# Nanobody design against a Nanohaloarchaea amidotransferase domain protein

The target was an Asn/Gln amidotransferase domain-containing protein from unclassified Candidatus Nanohaloarchaea, possibly just one domain of it.

Target sequence: MDDSQIAEIAIQNQSDLSSEELAVRQANQVEGLQVNDEGEVESFNGDKKEILSQLVEKYEEMMGNVATNLIAEEMKNRDVEASELPEKLSEKI

Starting nanobody (VHH), numbered sequentially along the chain: EVQLVESGGGVVQPGGSLRLSCVASRIDVANSNMAWYRQTPGNQRDWLATITVDGRTFYADSVKGRFTVSRDNAKNTVYLQMNSLRPEDTALYYCRDNGYDYWGQGTLVTVSS

Computed backbone of the complex, before any changes:
């Protein structure tokens, strides 16, 4: 699964928990990540784990570890390898 | 050790208002992202609102424009001002310290005619 797809899983999960507008807005604040209004990744420029970790941190600001735990569960359900994930997510699978 | 105590719940008619308070001890609310959640019987807790350390506020779509989260650092208290209340707002309301993952015990809000 490529980097953009992994980020989109996290964004969609957060959209379901809070709102699409908030999930997308917070994702666009991550340096190296650009996301359209529909939650699709338009650019992913930089270190994969660093960008994904920053994305998770934005969602933790809003919802605490509730967001992180649910994102990690979805990654597990989609068989995303722990080695592809930042520590915040991989430690929960 | 750390305690979050919610208060201000009660019975109110539709269209009414309530202000919930969350008084913290052994932590400073100024140093944590603080949030409000609510729970109805048989359901998971739903996120409502967050106020961050730097004062940004975020709201779930279901309460945006009706609820306002605020903080009084001198009183170590977080507030949730709830306006235009509806029967579906009936729930147990929780304060949460998102930084340290502490929850309060909840305060009940009932909206009925």
């Amino acid at each position: 699964m490529d980097d953009s797809q992994i980020a989109e899983i996290a964004i969609q999960n957060q959209s379901d928990l809070s709102s699409e507008e908030l999930a997308v807005r917070q994702a666009n604040q991550v340096e190296g990540l650009q996301v359209n209004d529909e939650g699709e990744v338009e650019s992913f420029n930089g270190d994969k784990k660093e960008i994904l970790s920053q994305l998770v941190e934005k969602y933790e600001e809003m919802m605490g570890n509730v967001a992180t735990n649910l994102i990690a569960e979805e990654m597990k359900n989609r068989d995303v390898e722990a080695s592809e994930l930042p520590e915040k997510l991989s430690e929960k699978i | 050790e750390v305690q979050l105590v919610e208060s201000g719940g009660g019975v109110v008619q539709p269209g009414g208002s309530l202000r919930l308070s969350c008084v913290a001890s052994r932590i400073d609310v100024a140093n944590s992202n603080m949030a409000w959640y609510r729970q109805t019987p048989g359901n998971q807790r739903d996120w409502l609102a967050t106020i961050t350390v730097d004062g940004r506020t975020f709201y779930a779509d279901s309460v945006k424009g009706r609820f306002t989260v605020s903080r009084d650092n001198a009183k170590n208290t977080v507030y949730l001002q709830m306006n235009s209340l509806r029967p579906e707002d009936t729930a147990l309301y929780y304060c949460r310290d998102n930084g340290y993952d502490y929850w309060g015990q909840g305060t009940l809000v009932t909206v009925s005619s």

All structures and binding effects described here were computed, and none was measured.

Step 1. G99Y put a large aromatic side chain on the binder's Gly99, a CDR3 residue with no stable target contact. The variant was predicted to bind worse than the starting design, which remained the current lead. No reliable pose emerged, so the contacts offered no explanation.

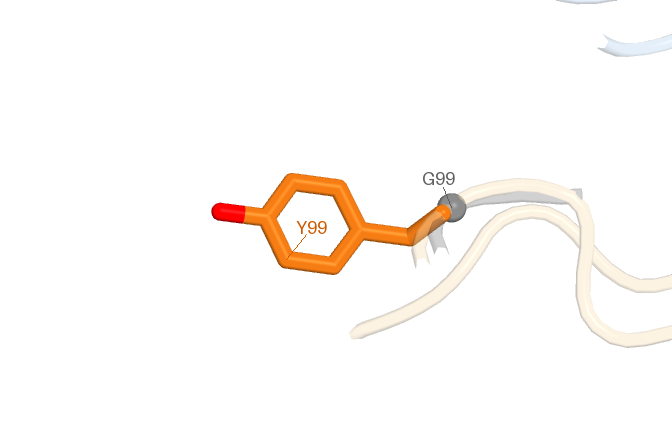
G99Y overlaid on the earlier pose, with the old side chain gray and the new one orange; target residues, blue in close-ups, are too distant to appear here. Throughout, dashed lines are the polar contacts of just the one model drawn; the text counts only contacts that most of the models share.

Step 2. F58H/D101M changed the binder's Phe58 in CDR2, which lay against the target's Gln26 and Met62, and Asp101 in CDR3, which grazed the target's Asn65. The pair was expected to give a weaker binder. Its placement was uncertain. A smaller, more polar ring may have covered Met62 less well, but either edit could have been responsible.

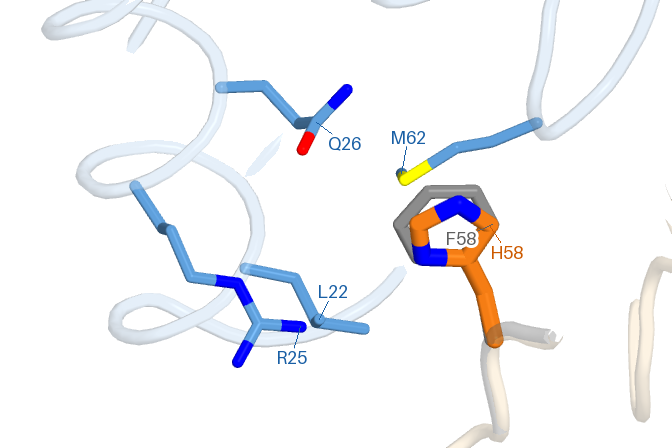
F58H overlaid on the earlier pose, with target Leu22, Arg25, Gln26 and Met62.

Step 3. T50R/Y59V altered two CDR2 residues. Thr50 rested on the target's Met62 and hydrogen-bonded to its backbone, while Tyr59 only brushed the target's Leu22. Predicted binding was worse, and the model found no convincing pose. Arginine may have been too long for the space beside Met62, although its effect could not be separated from that of Y59V.

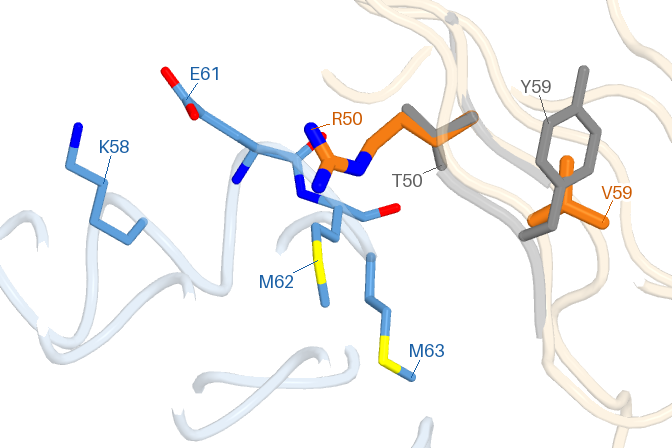
T50R/Y59V overlaid on the earlier pose, with target Lys58, Glu61, Met62 and Met63.

Step 4. T50L/R56K again replaced Thr50, along with CDR2's Arg56, which formed a salt bridge with the target's Glu61. This variant was expected to be a weaker binder than the current lead. It could not be placed with confidence. Leucine, like arginine, was bulkier than threonine and lacked its hydroxyl, a possible cause that the second edit left unproven.

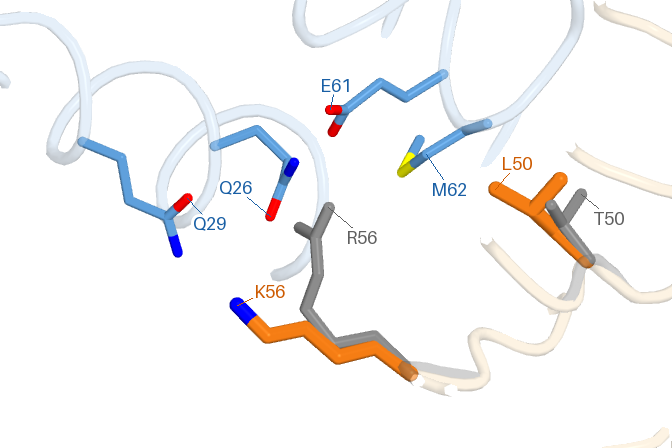
T50L/R56K overlaid on the earlier pose, with target Gln26, Gln29, Glu61 and Met62.

Step 5. A35S added a hydroxyl to the binder's Ala35 in CDR1, which had no persistent contact with the target. The design was predicted to bind worse. With no dependable pose, the cause stayed unclear, though a polar group may have been unwelcome so close to the target's Met62.

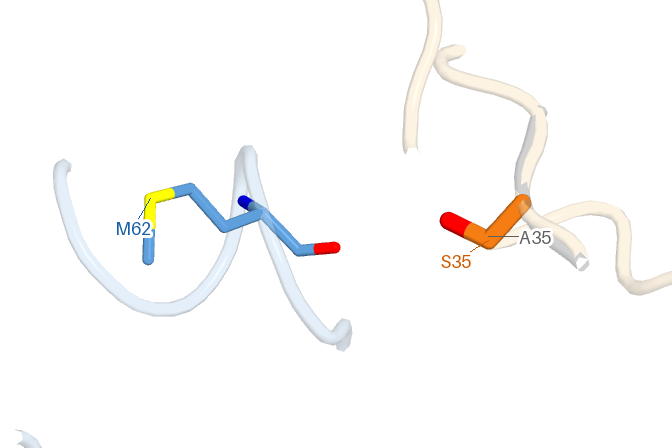
A35S overlaid on the earlier pose, with target Met62.

Step 6. R56L exchanged the binder's Arg56, the salt-bridge partner of the target's Glu61, for an uncharged leucine. The result was predicted to bind better and became the current lead. Leu56 made no lasting contact itself. Elsewhere, the binder's Thr52 settled against Glu61 and its Asn98 against the target's Met63, while its Arg96 lost a hydrogen bond to the Met63 backbone. Salt bridges near solvent often contribute little, and giving this one up may have let neighboring residues fit more closely.

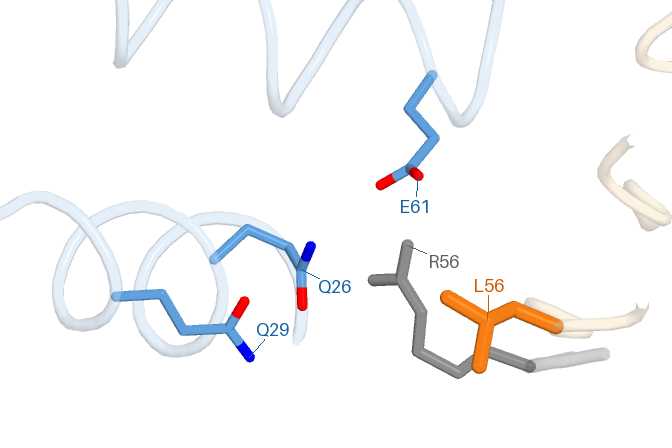
R56L with target Gln26, Gln29 and Glu61.

Step 7. D54E/G99Y lengthened Asp54 in CDR2 and brought tyrosine back to position 99 in CDR3. Neither old residue had a regular contact with the target. The variant was expected to be a stronger binder, and both edits were carried forward.

Neither new side chain engaged the target steadily. However, the binder's framework Tyr37 now met the target's Val66, and its Asp101 lay against the target's Asn65 and hydrogen-bonded to that backbone. The Thr52 contact with Glu61 disappeared. The effect was probably indirect, perhaps through loop shape. G99Y alone had fared worse on the starting design, so neither edit could be given the credit.

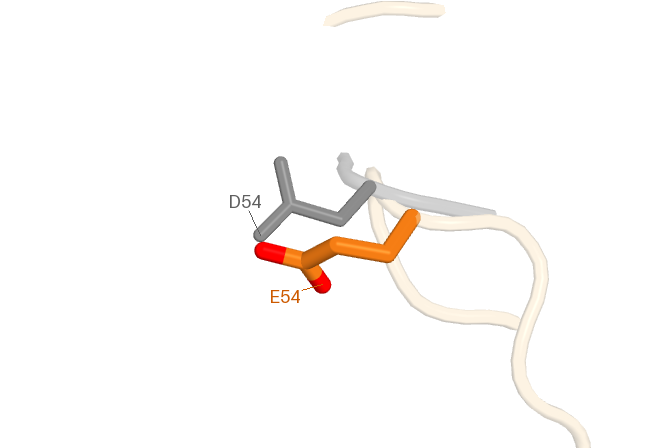
D54E, with no target residue near enough to be drawn.

Step 8. R96K changed the binder's Arg96 at the base of CDR3, which hydrogen-bonded to the target's Asn65. Predicted binding improved, making this the current lead. Lys96 kept the hydrogen bond and also lay against the target's Val66. Its slimmer tip probably let the hydrocarbon part of the side chain approach the valine while the positive charge was retained.

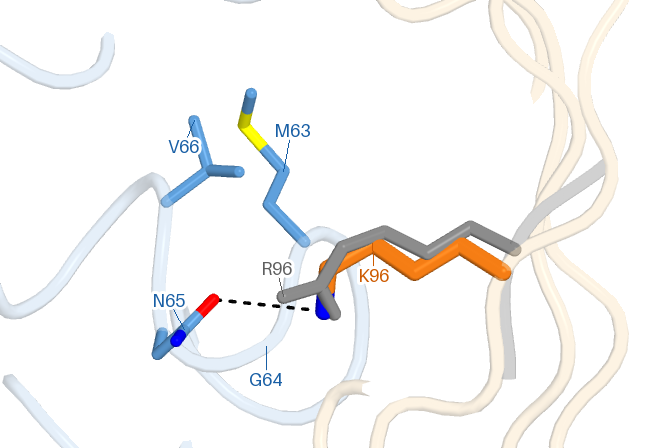
R96K with target Met63, Gly64, Asn65 and Val66.

Step 9. F58V replaced the binder's Phe58 ring, which covered the target's Gln26 and Met62, with a short branched side chain. The variant was predicted to bind far worse, and its pose was unreliable. Valine was hydrophobic too, but probably could not span the two helices bearing those residues.

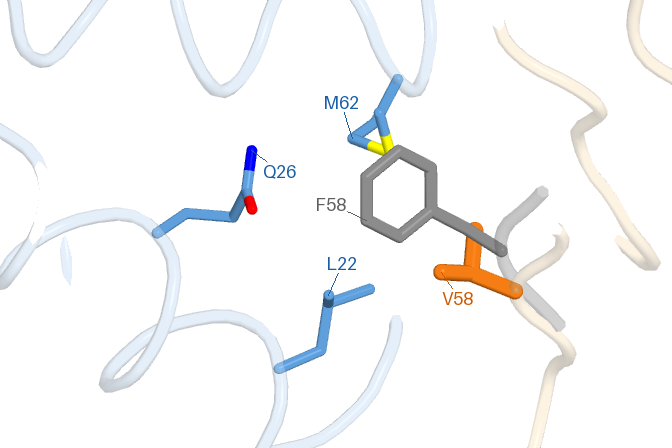
F58V with target Leu22, Gln26 and Met62.

Step 10. D101A removed the carboxylate of the binder's Asp101, which touched the target's Asn65 and hydrogen-bonded to its backbone. A much weaker binder was expected. No trustworthy pose was found. Alanine had no side-chain acceptor for a backbone NH, which suggested that this contact had become important since step 7.

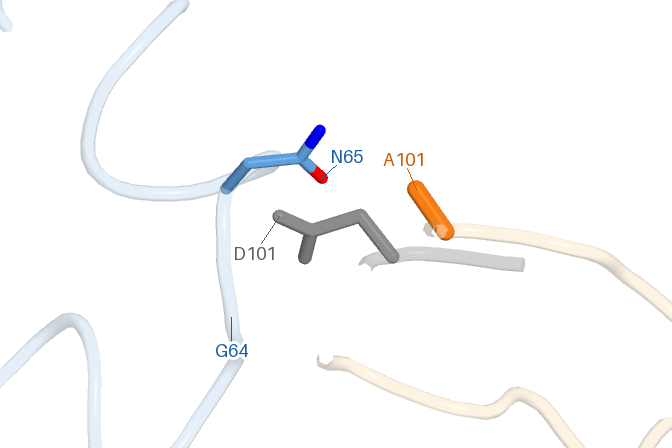
D101A with target Gly64 and Asn65.

Step 11. F58A cut the binder's Phe58, still lying on the target's Gln26 and Met62, down to a methyl group. Binding was predicted to be far worse than for the current lead. Ala58 touched only the target's Leu22, and the binder's framework Trp47 lost its packing against Met62. A new hydrogen bond from the binder's Asn33 to the target's Glu61 backbone did not compensate. As with valine, the likely cost was leaving Met62 poorly covered.

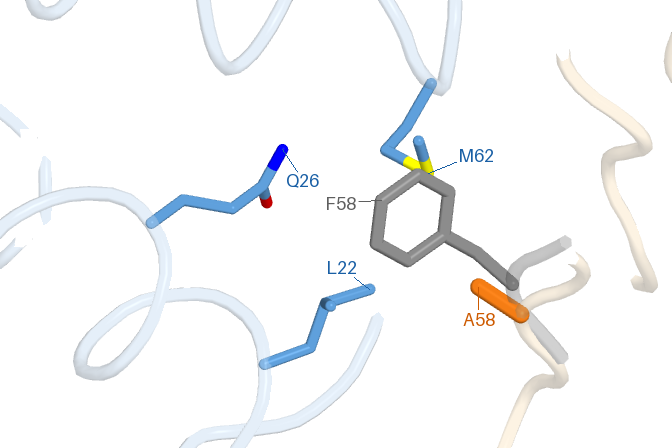
F58A with target Leu22, Gln26 and Met62.

Step 12. K96Q put a shorter, neutral amide in place of the binder's Lys96, which bonded to the target's Asn65 and leaned on Val66. This design was expected to be a much weaker binder.

Gln96 lost the Asn65 bond and only skimmed Val66. The binder's Tyr37 also left Val66, and its Asn98 and Asp101 lost hydrogen bonds to the target backbone at Glu61 and Asn65, respectively. New bonds from the binder's Asn33 to that Glu61 backbone, and from its Asp61 to the target's Ser19, were not enough. A long, positive side chain appeared to hold this part of the interface together.

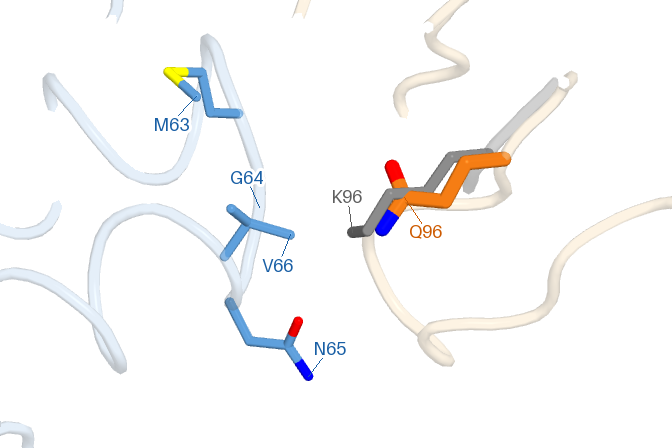
K96Q with target Met63, Gly64, Asn65 and Val66.

Step 13. N33M placed a longer, nonpolar side chain on the binder's Asn33 in CDR1, which rested against the target's Glu61. It was predicted to bind far worse. The nanobody took a different pose, with Met33 against the target's Ser18, Leu22, Met62 and Met63. Methionine may have preferred that largely hydrophobic patch, which Trp47 had covered in the current lead.

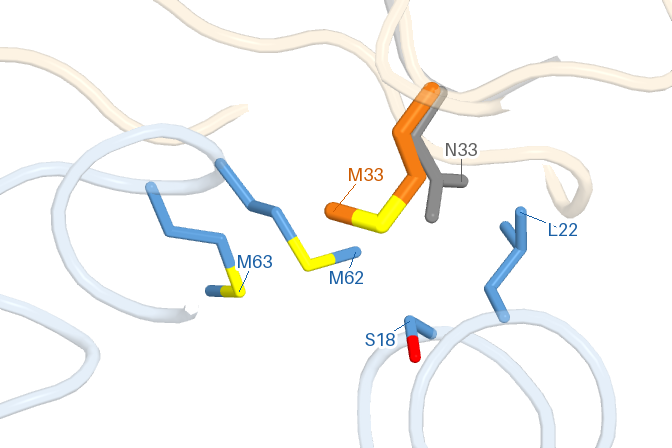
N33M with target Ser18, Leu22, Met62 and Met63, the old binder overlaid on the variant's pose.

Step 14. N98M replaced the binder's Asn98 in CDR3. In the current lead it hydrogen-bonded to the target backbone at Glu61, Met62 and Gly64, and packed against Met63 and Gly64. The prediction was for much weaker binding, with no credible pose. The target's helix ended here, and helix ends expose backbone carbonyls that an amide can satisfy but a methionine side chain cannot.

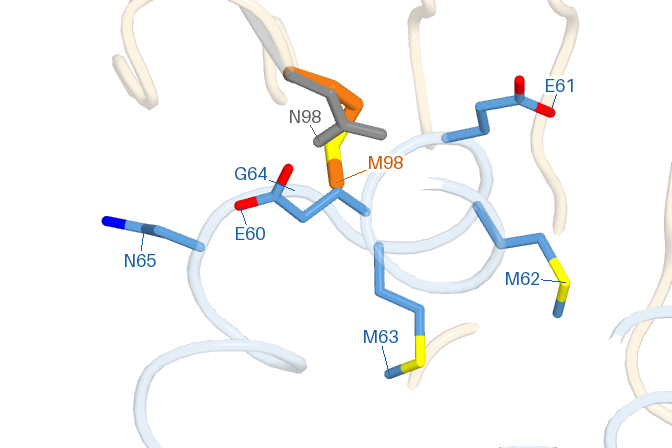
N98M overlaid on the earlier pose, with target Glu60 through Asn65.

Step 15. F58Y/N98D added a hydroxyl to the binder's Phe58, over the target's Gln26 and Met62, and made an acid of its Asn98, which bonded to the target backbone around Met62. Although both edits were conservative, the variant was expected to be a far weaker binder. Its position on the target was uncertain. Aspartate could not donate side-chain hydrogen bonds and may have been repelled by the target's Glu60 and Glu61, but the tyrosine could also have contributed.

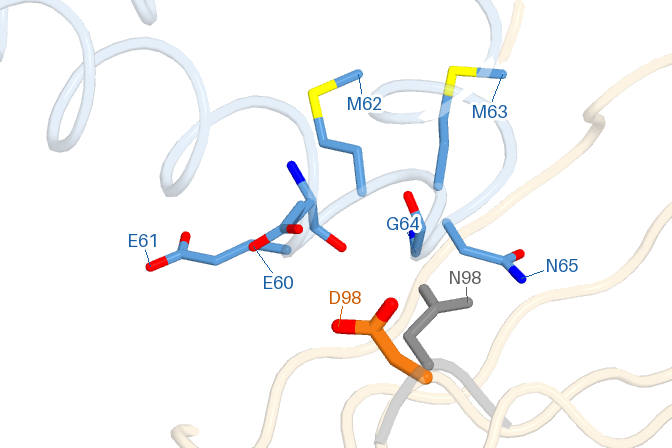
N98D overlaid on the earlier pose, with target Glu60 through Asn65.

Step 16. D101K reversed the charge of the binder's Asp101, the partner of the target's Asn65 backbone. The design was predicted to bind much worse and gave no reliable pose. Like alanine, lysine could not accept a hydrogen bond through its side chain, the simplest explanation for both results.

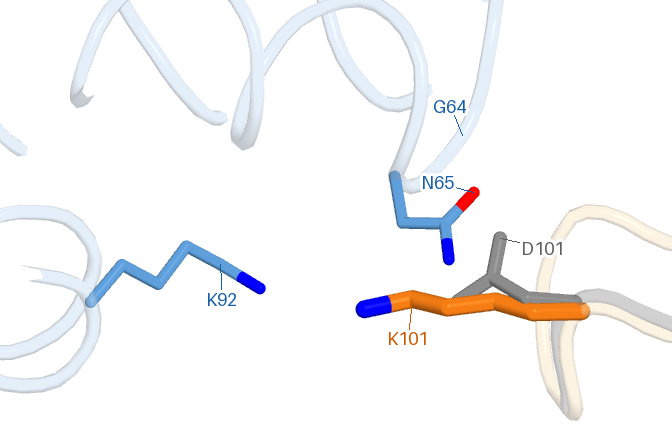
D101K overlaid on the earlier pose, with target Gly64, Asn65 and Lys92.

Step 17. N33D gave a negative charge to the binder's Asn33, beside the target's Glu61, with little change in size. A far weaker binder was predicted. The pose changed, with Asp33 hydrogen-bonding to the target's Ser18 and touching Leu22. Repulsion from Glu61 may have disfavored the original arrangement.

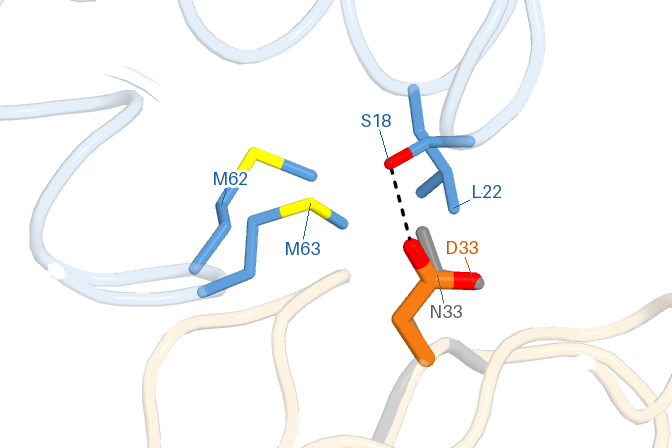
N33D with target Ser18, Leu22, Met62 and Met63, the old binder overlaid on the variant's pose.

Step 18. N98Y substituted an aromatic ring for the binder's Asn98 amide, which contacted the target from Glu61 to Gly64. This variant was predicted to bind far worse than the current lead, and no pose was well supported. Tyrosine was probably too large, and its single hydroxyl too far out, to reproduce the backbone hydrogen bonds.

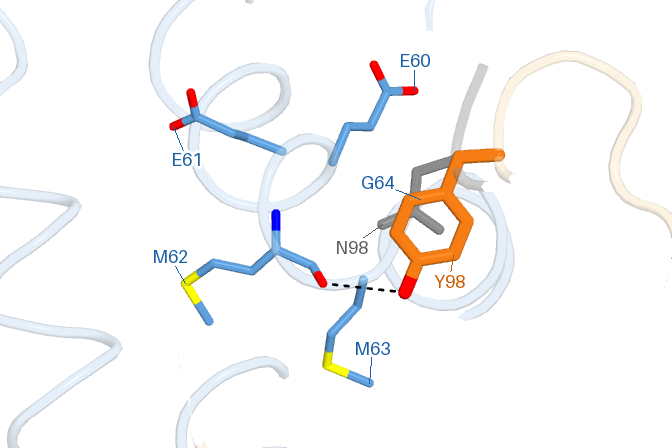
N98Y with target Glu60 through Gly64.

Step 19. N33R set a long, positive side chain at the binder's Asn33, next to the target's Glu61. The design was expected to be a much weaker binder. In a different pose, Arg33 formed a salt bridge with the target's Glu73 and hydrogen-bonded to Asn13 and the Leu70 backbone. Since nonpolar, acidic and basic replacements all moved the nanobody, the original pose seemed to need a small, neutral residue here.

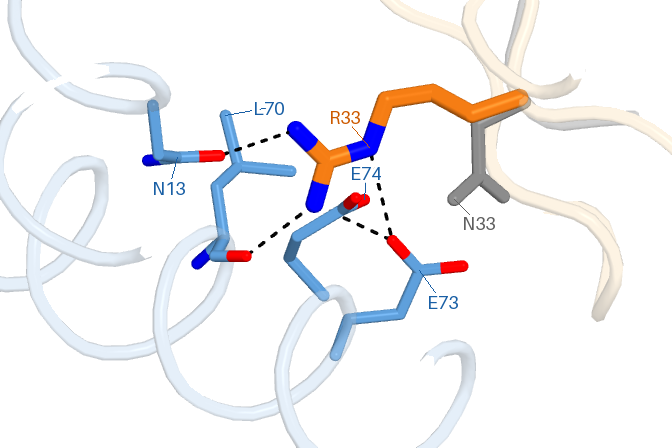
N33R with target Asn13, Leu70, Glu73 and Glu74, the old binder overlaid on the variant's pose.

The best design overall came from step 8 and carried D54E/R56L/R96K/G99Y. It was predicted to bind far better than the start, with moderate confidence in the modelled interface.

Final sequence: EVQLVESGGGVVQPGGSLRLSCVASRIDVANSNMAWYRQTPGNQRDWLATITVEGLTFYADSVKGRFTVSRDNAKNTVYLQMNSLRPEDTALYYCKDNYYDYWGQGTLVTVSS

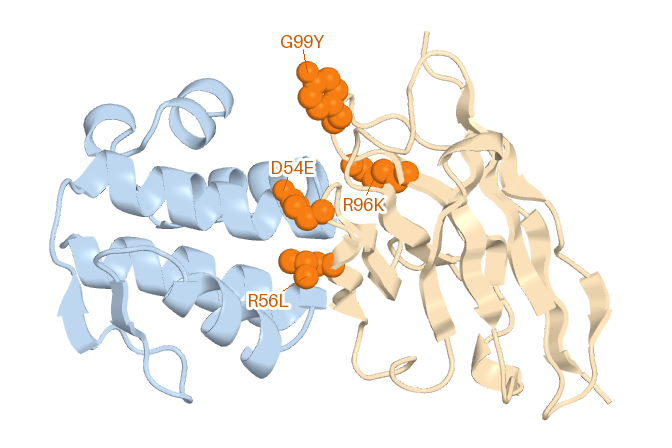
The whole final complex, with the target pale blue, the binder pale orange and the side chains that differ from the start as orange spheres.

The predictions favored a binder that gripped the target from Glu61 to Val66, pairing hydrophobic cover with hydrogen bonds to the backbone. The binder's Trp47, Thr50 and Phe58 surrounded the target's Met62, with Trp47 extending to Ser18, Leu22 and Met63, and Phe58 to Gln26. Its Tyr37 bonded to the Met63 backbone and joined Trp103 against Val66. In CDR3, the preferred side chains were a small amide at 98 for the helix end, lysine at 96 for Asn65 and Val66, and aspartate at 101 for the Asn65 backbone. Leucine at 56 was favored over an arginine bridging to Glu61.

The predictions argued against shrinking Phe58, putting bulk or charge at Asn33, replacing the Asn98 amide, removing the charge at 96 or 101, and, less certainly, enlarging Thr50. Positions without steady contacts, such as 35 and 99, also affected the outcome and were not free to vary.